Interviewer: What is the target?

Designer: RsfS, the bacterial ribosomal silencing factor, which keeps the ribosomal subunits from joining.

Interviewer: The target sequence is: MNNLDIAKAIGKAAQDKKASRLVIQDLRNRSDICDYQVVCSASSDRQTQAICSSIEEYLKKNLQVRPIAIEGKQTGHWILIDYGSVIVHVFLEEIRDYYALEDLWSDADLVHLED

The starting nanobody, numbered sequentially rather than by an antibody scheme, is: QVQLVESGGGLVQAGDSLRLSCAASGRTFKLQVMAWFRQAPGKEREFVAAIDWKGGSTYYADSVRGRFTISKDNAKNTVNLRMNSLKSEDTAIYYCAAGILLLRGFGKDPEPYHYWGQGTQVTVSS

Predicted starting complex, target first:
């Protein structure tokens, strides 16, 4: 099982909880931090927390993969889920907009989910 | 996978100096920024100082500028906070924090720091 499969599974689990602005970035050869980065948003802290739980449960059940760390879940404003070579960011919409994070990811290659 | 452990806290008198250390372990190659925050009783957690892990640039809260110095030791994966001329208002739990994103202009906010230590108490008595 490769990191691309992990990133795609994360994307699917996030979509199941109606995550918005889902982006999967291929950062291989562009970053030492991770191979793939998954970024998505939600309109409430309860929804960001639900997305985080959906991702955890789906990957545990279907891929037998657990996160190395989950940070920021208590507030639900900016949740980081560390799957090693795959990093997940789940944002409250206004937090993502406040930090203007599109500039940080503007030149990355995108991975597209299949229907 | 990143763990942060603070040390060096304690009880000191006003005017004294104290040095805090934060040891980072695990997959520390991901870190881009490390910082110190503090929380006094009944107050919100506030920014103290940050250091760009790769470039070494430093940033300070106005309340500590000129008295506190943040530094790093790449060989030991540690960040230190040297606190000179301590005041009673510096009494707080001091937290080490780390992030994997260096967000220009936002180093003082807690949200970008996703790894946190458990804190070390600093008490400054008169």
């Amino acid at each position: 099982m490769n990191n691309l499969d992990i990133a795609k599974a994360i994307g699917k689990a996030a979509q199941d909880k109606k995550a918005s602005r889902l982006v999967i970035q291929d950062l291989r050869n562009r970053s030492d931090i991770c191979d793939y980065q998954v970024v998505c948003s939600a309109s409430s802290d309860r929804q960001t927390q639900a997305i985080c739980s959906s991702i955890e449960e789906y990957l545990k059940k279907n891929l037998q993969v657990r996160p190395i760390a989950i940070e920021g879940k208590q507030t639900g404003h900016w949740i980081l889920i560390d799957y090693g070579s795959v990093i997940v960011h789940v944002f409250l919409e206004e937090i993502r907009d406040y930090y203007a994070l599109e500039d940080l990811w503007s030149d990355a290659d995108l991975v597209h989910l299949e229907d | 996978q990143v763990q942060l452990v603070e040390s060096g806290g304690g009880l000191v008198q006003a005017g004294d100096s104290l040095r805090l250390s934060c040891a980072a372990s695990g997959r520390t190659f991901k870190l881009q920024v490390m910082a110190w925050f503090r929380q006094a009783p009944g107050k919100e957690r506030e920014f103290v100082a940050a250091i760009d892990w790769k470039g070494g640039s430093t940033y300070y809260a106005d309340s500590v500028r000129g008295r506190f110095t943040i530094s790093k030791d790449n060989a030991k994966n540690t960040v230190n906070l040297r606190m000179n001329s301590l005041k009673s208002e510096d009494t707080a739990i001091y937290y080490c924090a780390a992030g994997i994103l260096l967000l220009r202009g936002f180093g003082k906010d807690p949200e970008p720091y996703h790894y946190w230590g458990q804190g070390t108490q600093v008490t400054v008595s008169s």

Where is the site?

Designer: It spans target strand residues such as Trp78, Leu80 and Asp82, helical residues including Tyr98 and Tyr99, and loop residues such as Ile33. All structures and effects here are model predictions, untested by experiment.

Interviewer: What consequence does Q32L+L103V+F106N have for binding?

Designer: Essentially none is predicted. Binder CDR1 loses an amide, while CDR3 gets a shorter aliphatic side chain and trades a ring for an amide. Neither the start nor this mutant docks convincingly, so the start remains the running best.

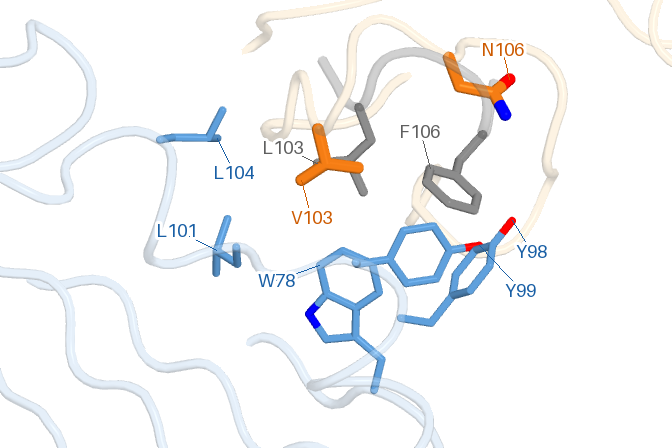
L103V and F106N near target Trp78, Tyr98 and Tyr99, with old side chains gray, new ones orange and target residues blue. The close-ups each come from a single predicted structure, whose polar contacts are dashed; the description keeps to bonds found in a majority of the models.

Interviewer: Does I100M+Y115R hurt binding?

Designer: No, predicted binding is about the same. A flexible methionine and a positive charge in CDR3 leave the placement uncertain, and neither is kept.

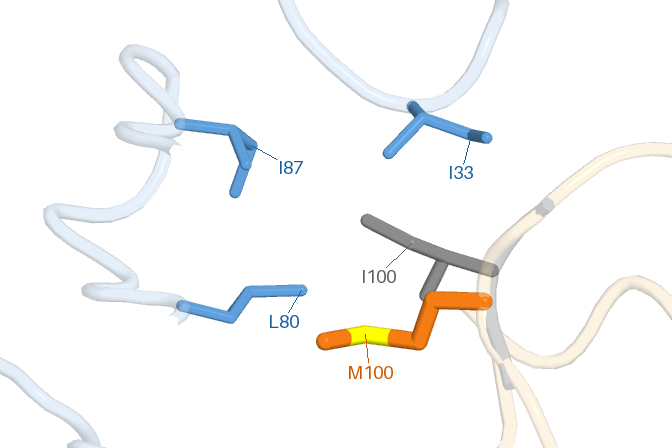
I100M near target Ile33, Leu80 and Ile87.

Interviewer: Assume L101S+L103F+F106W were introduced. Is binding predicted to drop?

Designer: No, it should stay roughly level. CDR3 gains a hydroxyl and aromatic bulk, but still finds no reliable fit. The start stands.

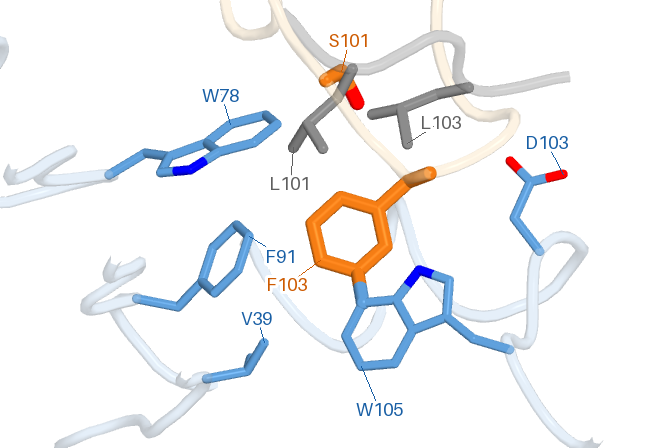
L103F and L101S near target Trp78, Phe91 and Trp105, with the old binder overlaid on the new pose.

Interviewer: How does F29R+F106L+P112F change affinity?

Designer: It probably lowers it, in the model. CDR1 trades a ring for a charge, and CDR3 loses one ring and gains another in place of a rigid proline. Without a trustworthy pose, no contact explains the decline.

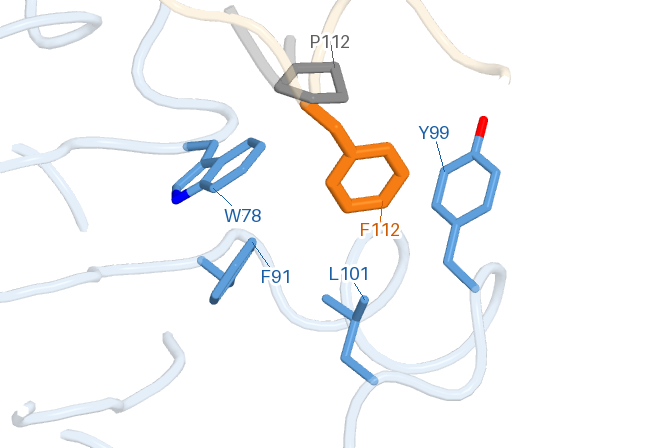
P112F near target Trp78, Phe91 and Tyr99.

Interviewer: What does R27L+P112I+H114R do to binding?

Designer: Predicted binding weakens. The binder loses an arginine in CDR1, gains one in CDR3 and again gives up Pro112. Its placement remains unresolved.

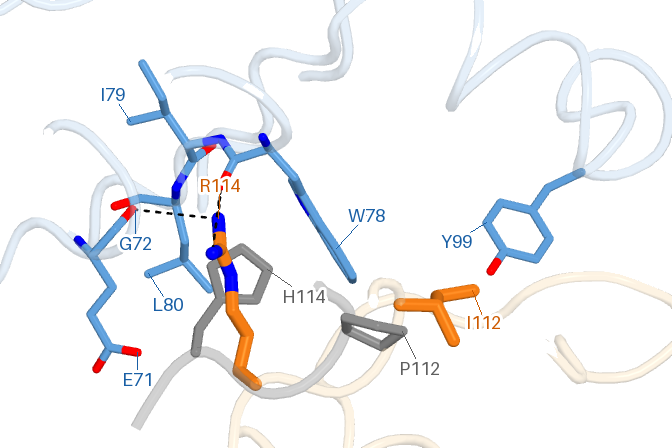
H114R and P112I near target Glu71, Trp78 and Tyr99.

Interviewer: Is R27S+P112V+H114W harmful?

Designer: Yes, it is predicted to hurt, again without a dependable pose. Different chemistry at the same binder positions also fails, suggesting that at least one original residue is useful.

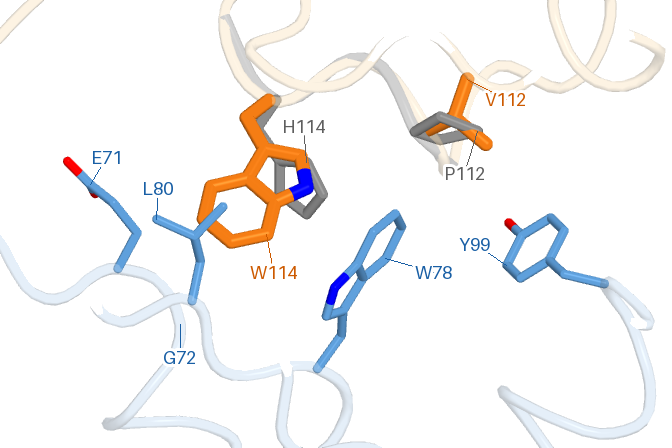
H114W and P112V near target Glu71, Trp78 and Tyr99, with the old binder overlaid on the new pose.

Interviewer: With K30R+D109K+Y115G, is binding predicted to drop?

Designer: Yes, it is. The binder keeps a positive charge at 30, reverses the charge at 109 and loses the ring at 115. The docking is too uncertain to say which matters.

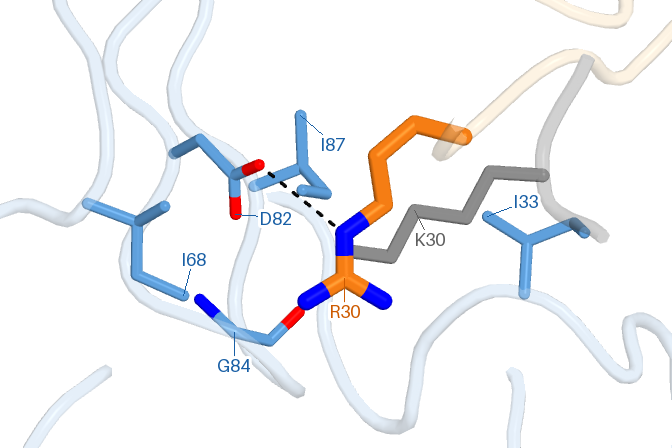
K30R near target Ile33, Asp82 and Gly84.

Interviewer: How does D109S+E111D+H114N affect affinity?

Designer: It probably lowers the computed affinity. These smaller polar side chains in CDR3 yield no clear interface to interpret, so the start is still the running best.

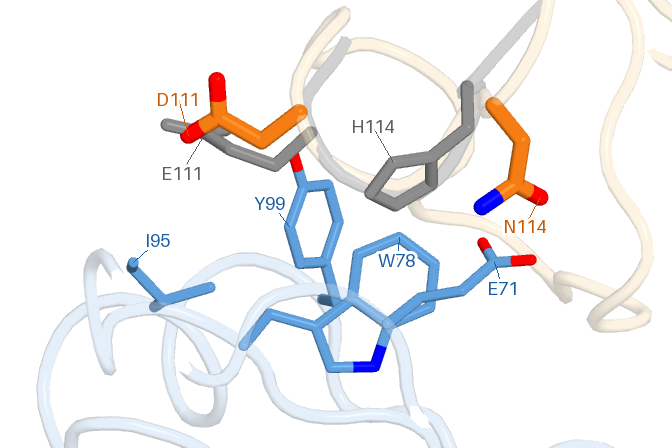
H114N and E111D near target Glu71, Trp78 and Tyr99, with the old binder overlaid on the new pose.

Interviewer: What consequence does F106Y+G107L have?

Designer: Predicted binding becomes far stronger, and a well-defined pose appears. Binder Tyr106 rests against target Tyr98 and Tyr99 and hydrogen-bonds to the backbone of Tyr98. Tyrosine suits this patch, plausibly because it adds a hydroxyl to phenylalanine's ring. Binder Leu107 makes no lasting contact, but replacing glycine may restrain the loop, so neither replacement gets sole credit. Both enter the running best.

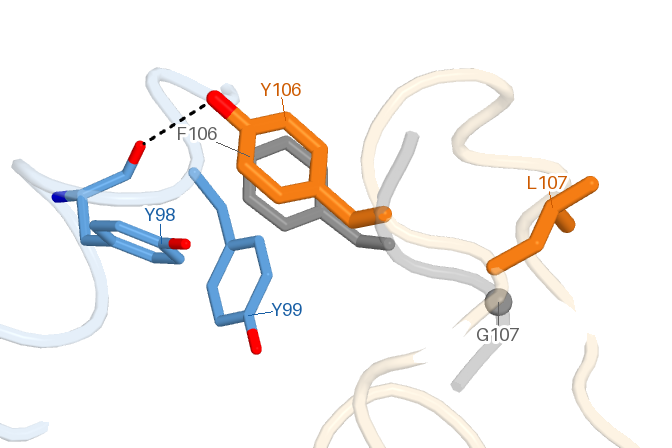
F106Y and G107L near target Tyr98 and Tyr99.

Interviewer: Does Y106W+D109Y hurt binding?

Designer: Yes, severely, according to the prediction, and the defined pose disappears. In the running best, binder Asp109 touches and hydrogen-bonds to target Tyr99, complementing binder Tyr106. Larger rings may be unable to reproduce that polar geometry. Both replacements are dropped.

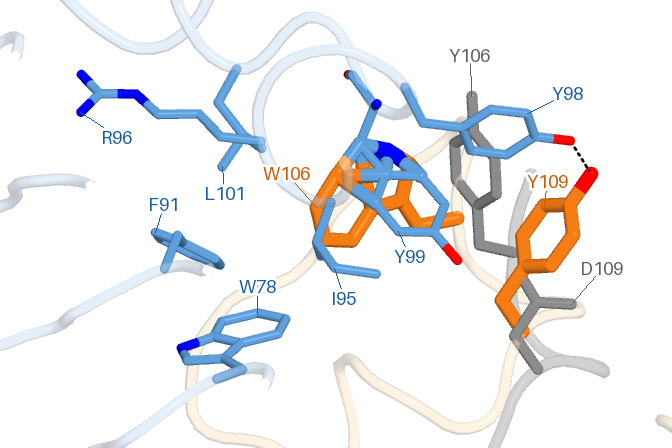
Y106W and D109Y near target Ile95, Tyr98 and Tyr99.

Interviewer: Suppose L101V+L102A+E111I were introduced. Is binding predicted to fall?

Designer: No, it is predicted to rise. Binder Glu111 touches only target Tyr99, whereas Ile111 also reaches Trp78 and Ile95, a greasy patch likely to prefer hydrocarbon over charge. Binder Val101 keeps contact with target Leu101 but gives up Trp78 and Trp105, and binder position 102 has no stable contact either way. Binder Ile100 also takes over from Gln32 against target Ile33. All three replacements carry forward, their individual contributions unknown.

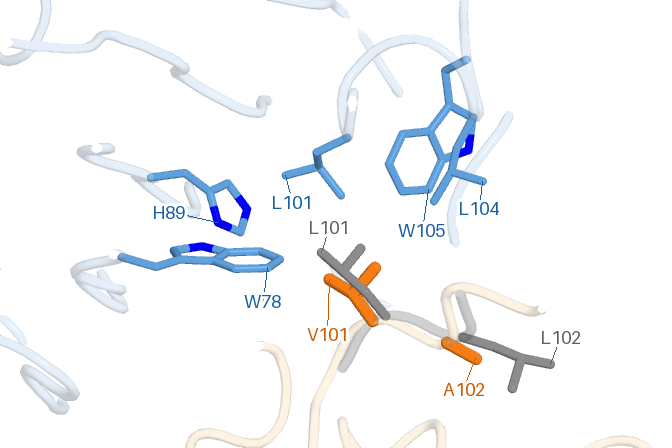
L101V and L102A near target Trp78, Leu101 and Trp105.

Interviewer: How does I111Y+P112V change affinity?

Designer: It probably lowers it sharply, as modelled. Binder Tyr111 keeps target Ile95 and Tyr99 and gains a hydrogen bond to His77, but loses Trp78. Binder Val112 touches target Trp78 and Tyr99 just as proline does, while target Ile33 passes from binder Ile100 back to Gln32. Extra bulk or lost rigidity may shift the loop, outweighing the new bond. The running best stays.

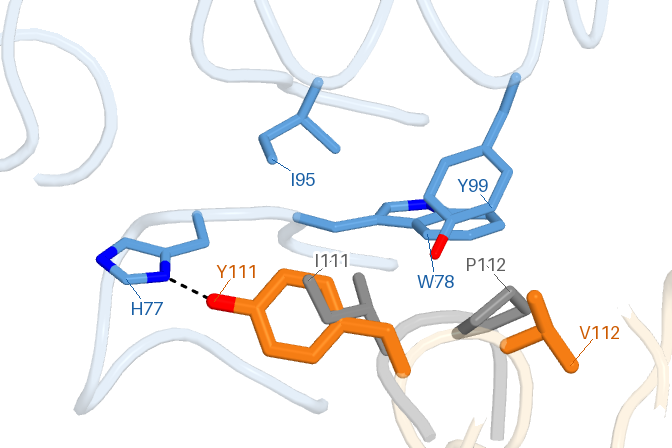
I111Y and P112V near target His77, Trp78, Ile95 and Tyr99.

Interviewer: What follows from Y106M+P112L+H114F?

Designer: Predicted binding becomes much weaker, with no reliable pose left. Besides Tyr106 and Pro112, the binder loses His114, which lies against target Glu71, Trp78 and Leu80 and hydrogen-bonds to the Trp78 backbone. Removing both of these backbone bonds along with the proline is probably too much.

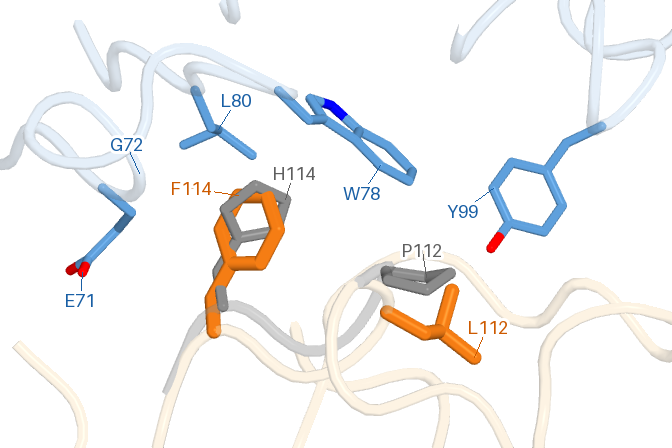
H114F and P112L near target Glu71, Trp78, Leu80 and Tyr99.

Interviewer: Does I100V+V101Q+H114F hurt?

Designer: Yes, predicted binding suffers badly. Binder Phe114 keeps histidine's neighbors but cannot make its hydrogen bond. The shorter binder Val100 holds target Leu80 and loses Ile33, while binder Gln101 puts a polar group against target Leu101. Binder Ile111 also loses target Ile95. Any of these could contribute, and nothing is kept.

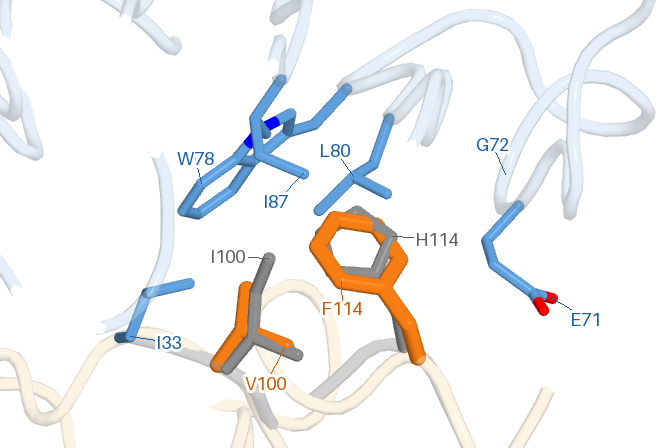
H114F and I100V near target Ile33, Glu71, Trp78 and Leu80.

Interviewer: Assume K30R+Y106E+H114F. Is binding predicted to drop?

Designer: Yes, steeply. Binder Arg30 preserves lysine's salt bridge to target Asp82 and backbone bond to Gly84, and adds one to the Ile33 backbone. Binder Glu106 still touches both target tyrosines, but has no ring and bonds to the Tyr98 side chain instead of its backbone. Binder Phe114 again lacks histidine's bond, and binder Ile100 and Ile111 lose target Ile33 and Ile95, respectively. The CDR3 changes look the likelier cause, though none is isolated.

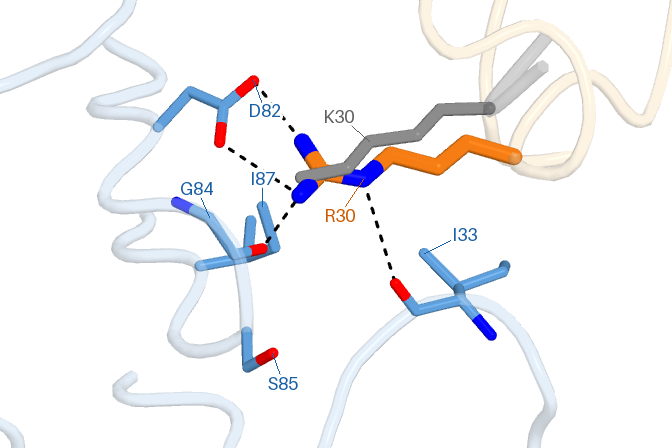
K30R near target Ile33, Asp82 and Gly84.

Interviewer: How does W53L+G105P+P110E change affinity?

Designer: It probably raises the computed affinity. None of these binder positions, 53 in CDR2 and the others in CDR3, touches the target consistently before or after, so contacts do not explain the gain. Moving a proline might favor the bound loop shape. This becomes the running best.

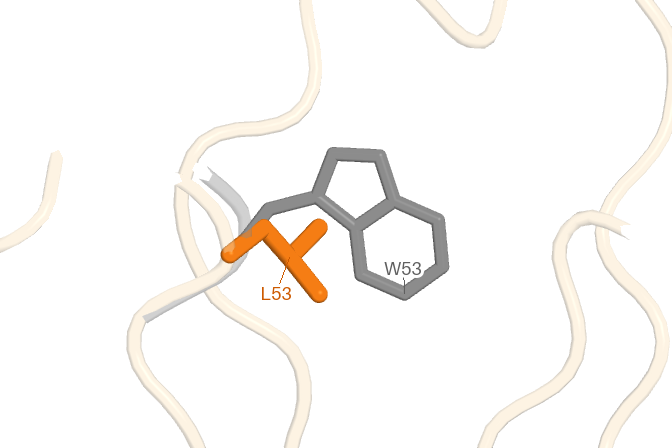
W53L, with no target residue close enough to be drawn.

Interviewer: What consequence does K30Y+Y106W+I111P have?

Designer: Predicted binding becomes far weaker, and the docking turns uncertain again. Binder Tyr30 cannot form a salt bridge with target Asp82, Trp106 lacks tyrosine's hydroxyl, and Pro111 constrains the backbone where isoleucine packs. Any of these could be responsible, so the running best stays.

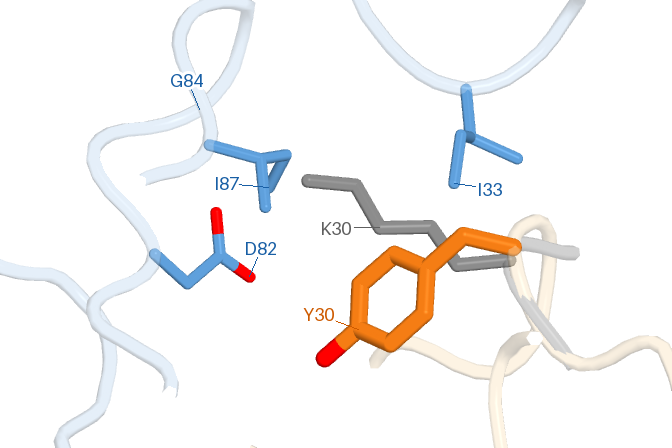
K30Y near target Ile33, Asp82 and Gly84, with the mutant overlaid on the earlier pose.

Interviewer: Which design is best overall?

Designer: The one carrying W53L+L101V+L102A+G105P+F106Y+G107L+P110E+E111I. It has a confidently modelled interface and far better predicted binding than the start.

Its sequence is: QVQLVESGGGLVQAGDSLRLSCAASGRTFKLQVMAWFRQAPGKEREFVAAIDLKGGSTYYADSVRGRFTISKDNAKNTVNLRMNSLKSEDTAIYYCAAGIVALRPYLKDEIPYHYWGQGTQVTVSS

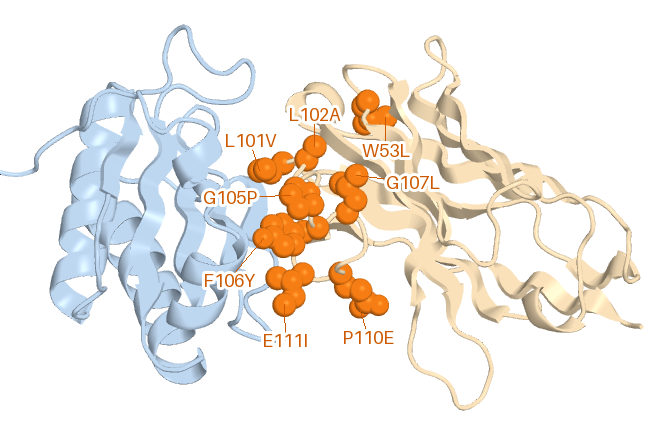
The final complex, with the target pale blue, the binder pale orange and side chains that differ from the start as orange spheres.

Interviewer: What does this target want from a binder?

Designer: The predictions favor a CDR3 that covers target Trp78, Tyr98 and Tyr99 with nonpolar surface and well-placed hydrogen bonds. On the binder, that means tyrosine at 106, a small hydrogen-bonding residue like aspartate at 109, isoleucine at 111, proline at 112 and a polar ring like histidine at 114.

Aliphatic side chains at binder 100, 101 and 103 cover target Ile33, Leu80, Leu101 and Leu104. Positive charges at binder 30 and 54 pair with target Asp82 and Asp32, while binder Arg27 and Tyr115 rest on target Ile68 and Glu71.

The predictions argue against giving up the backbone hydrogen bonds from binder 106 and 114, replacing Pro112, or putting large rings at 30, 109 or 111. Those warnings are inferences, since every mutant combines several replacements.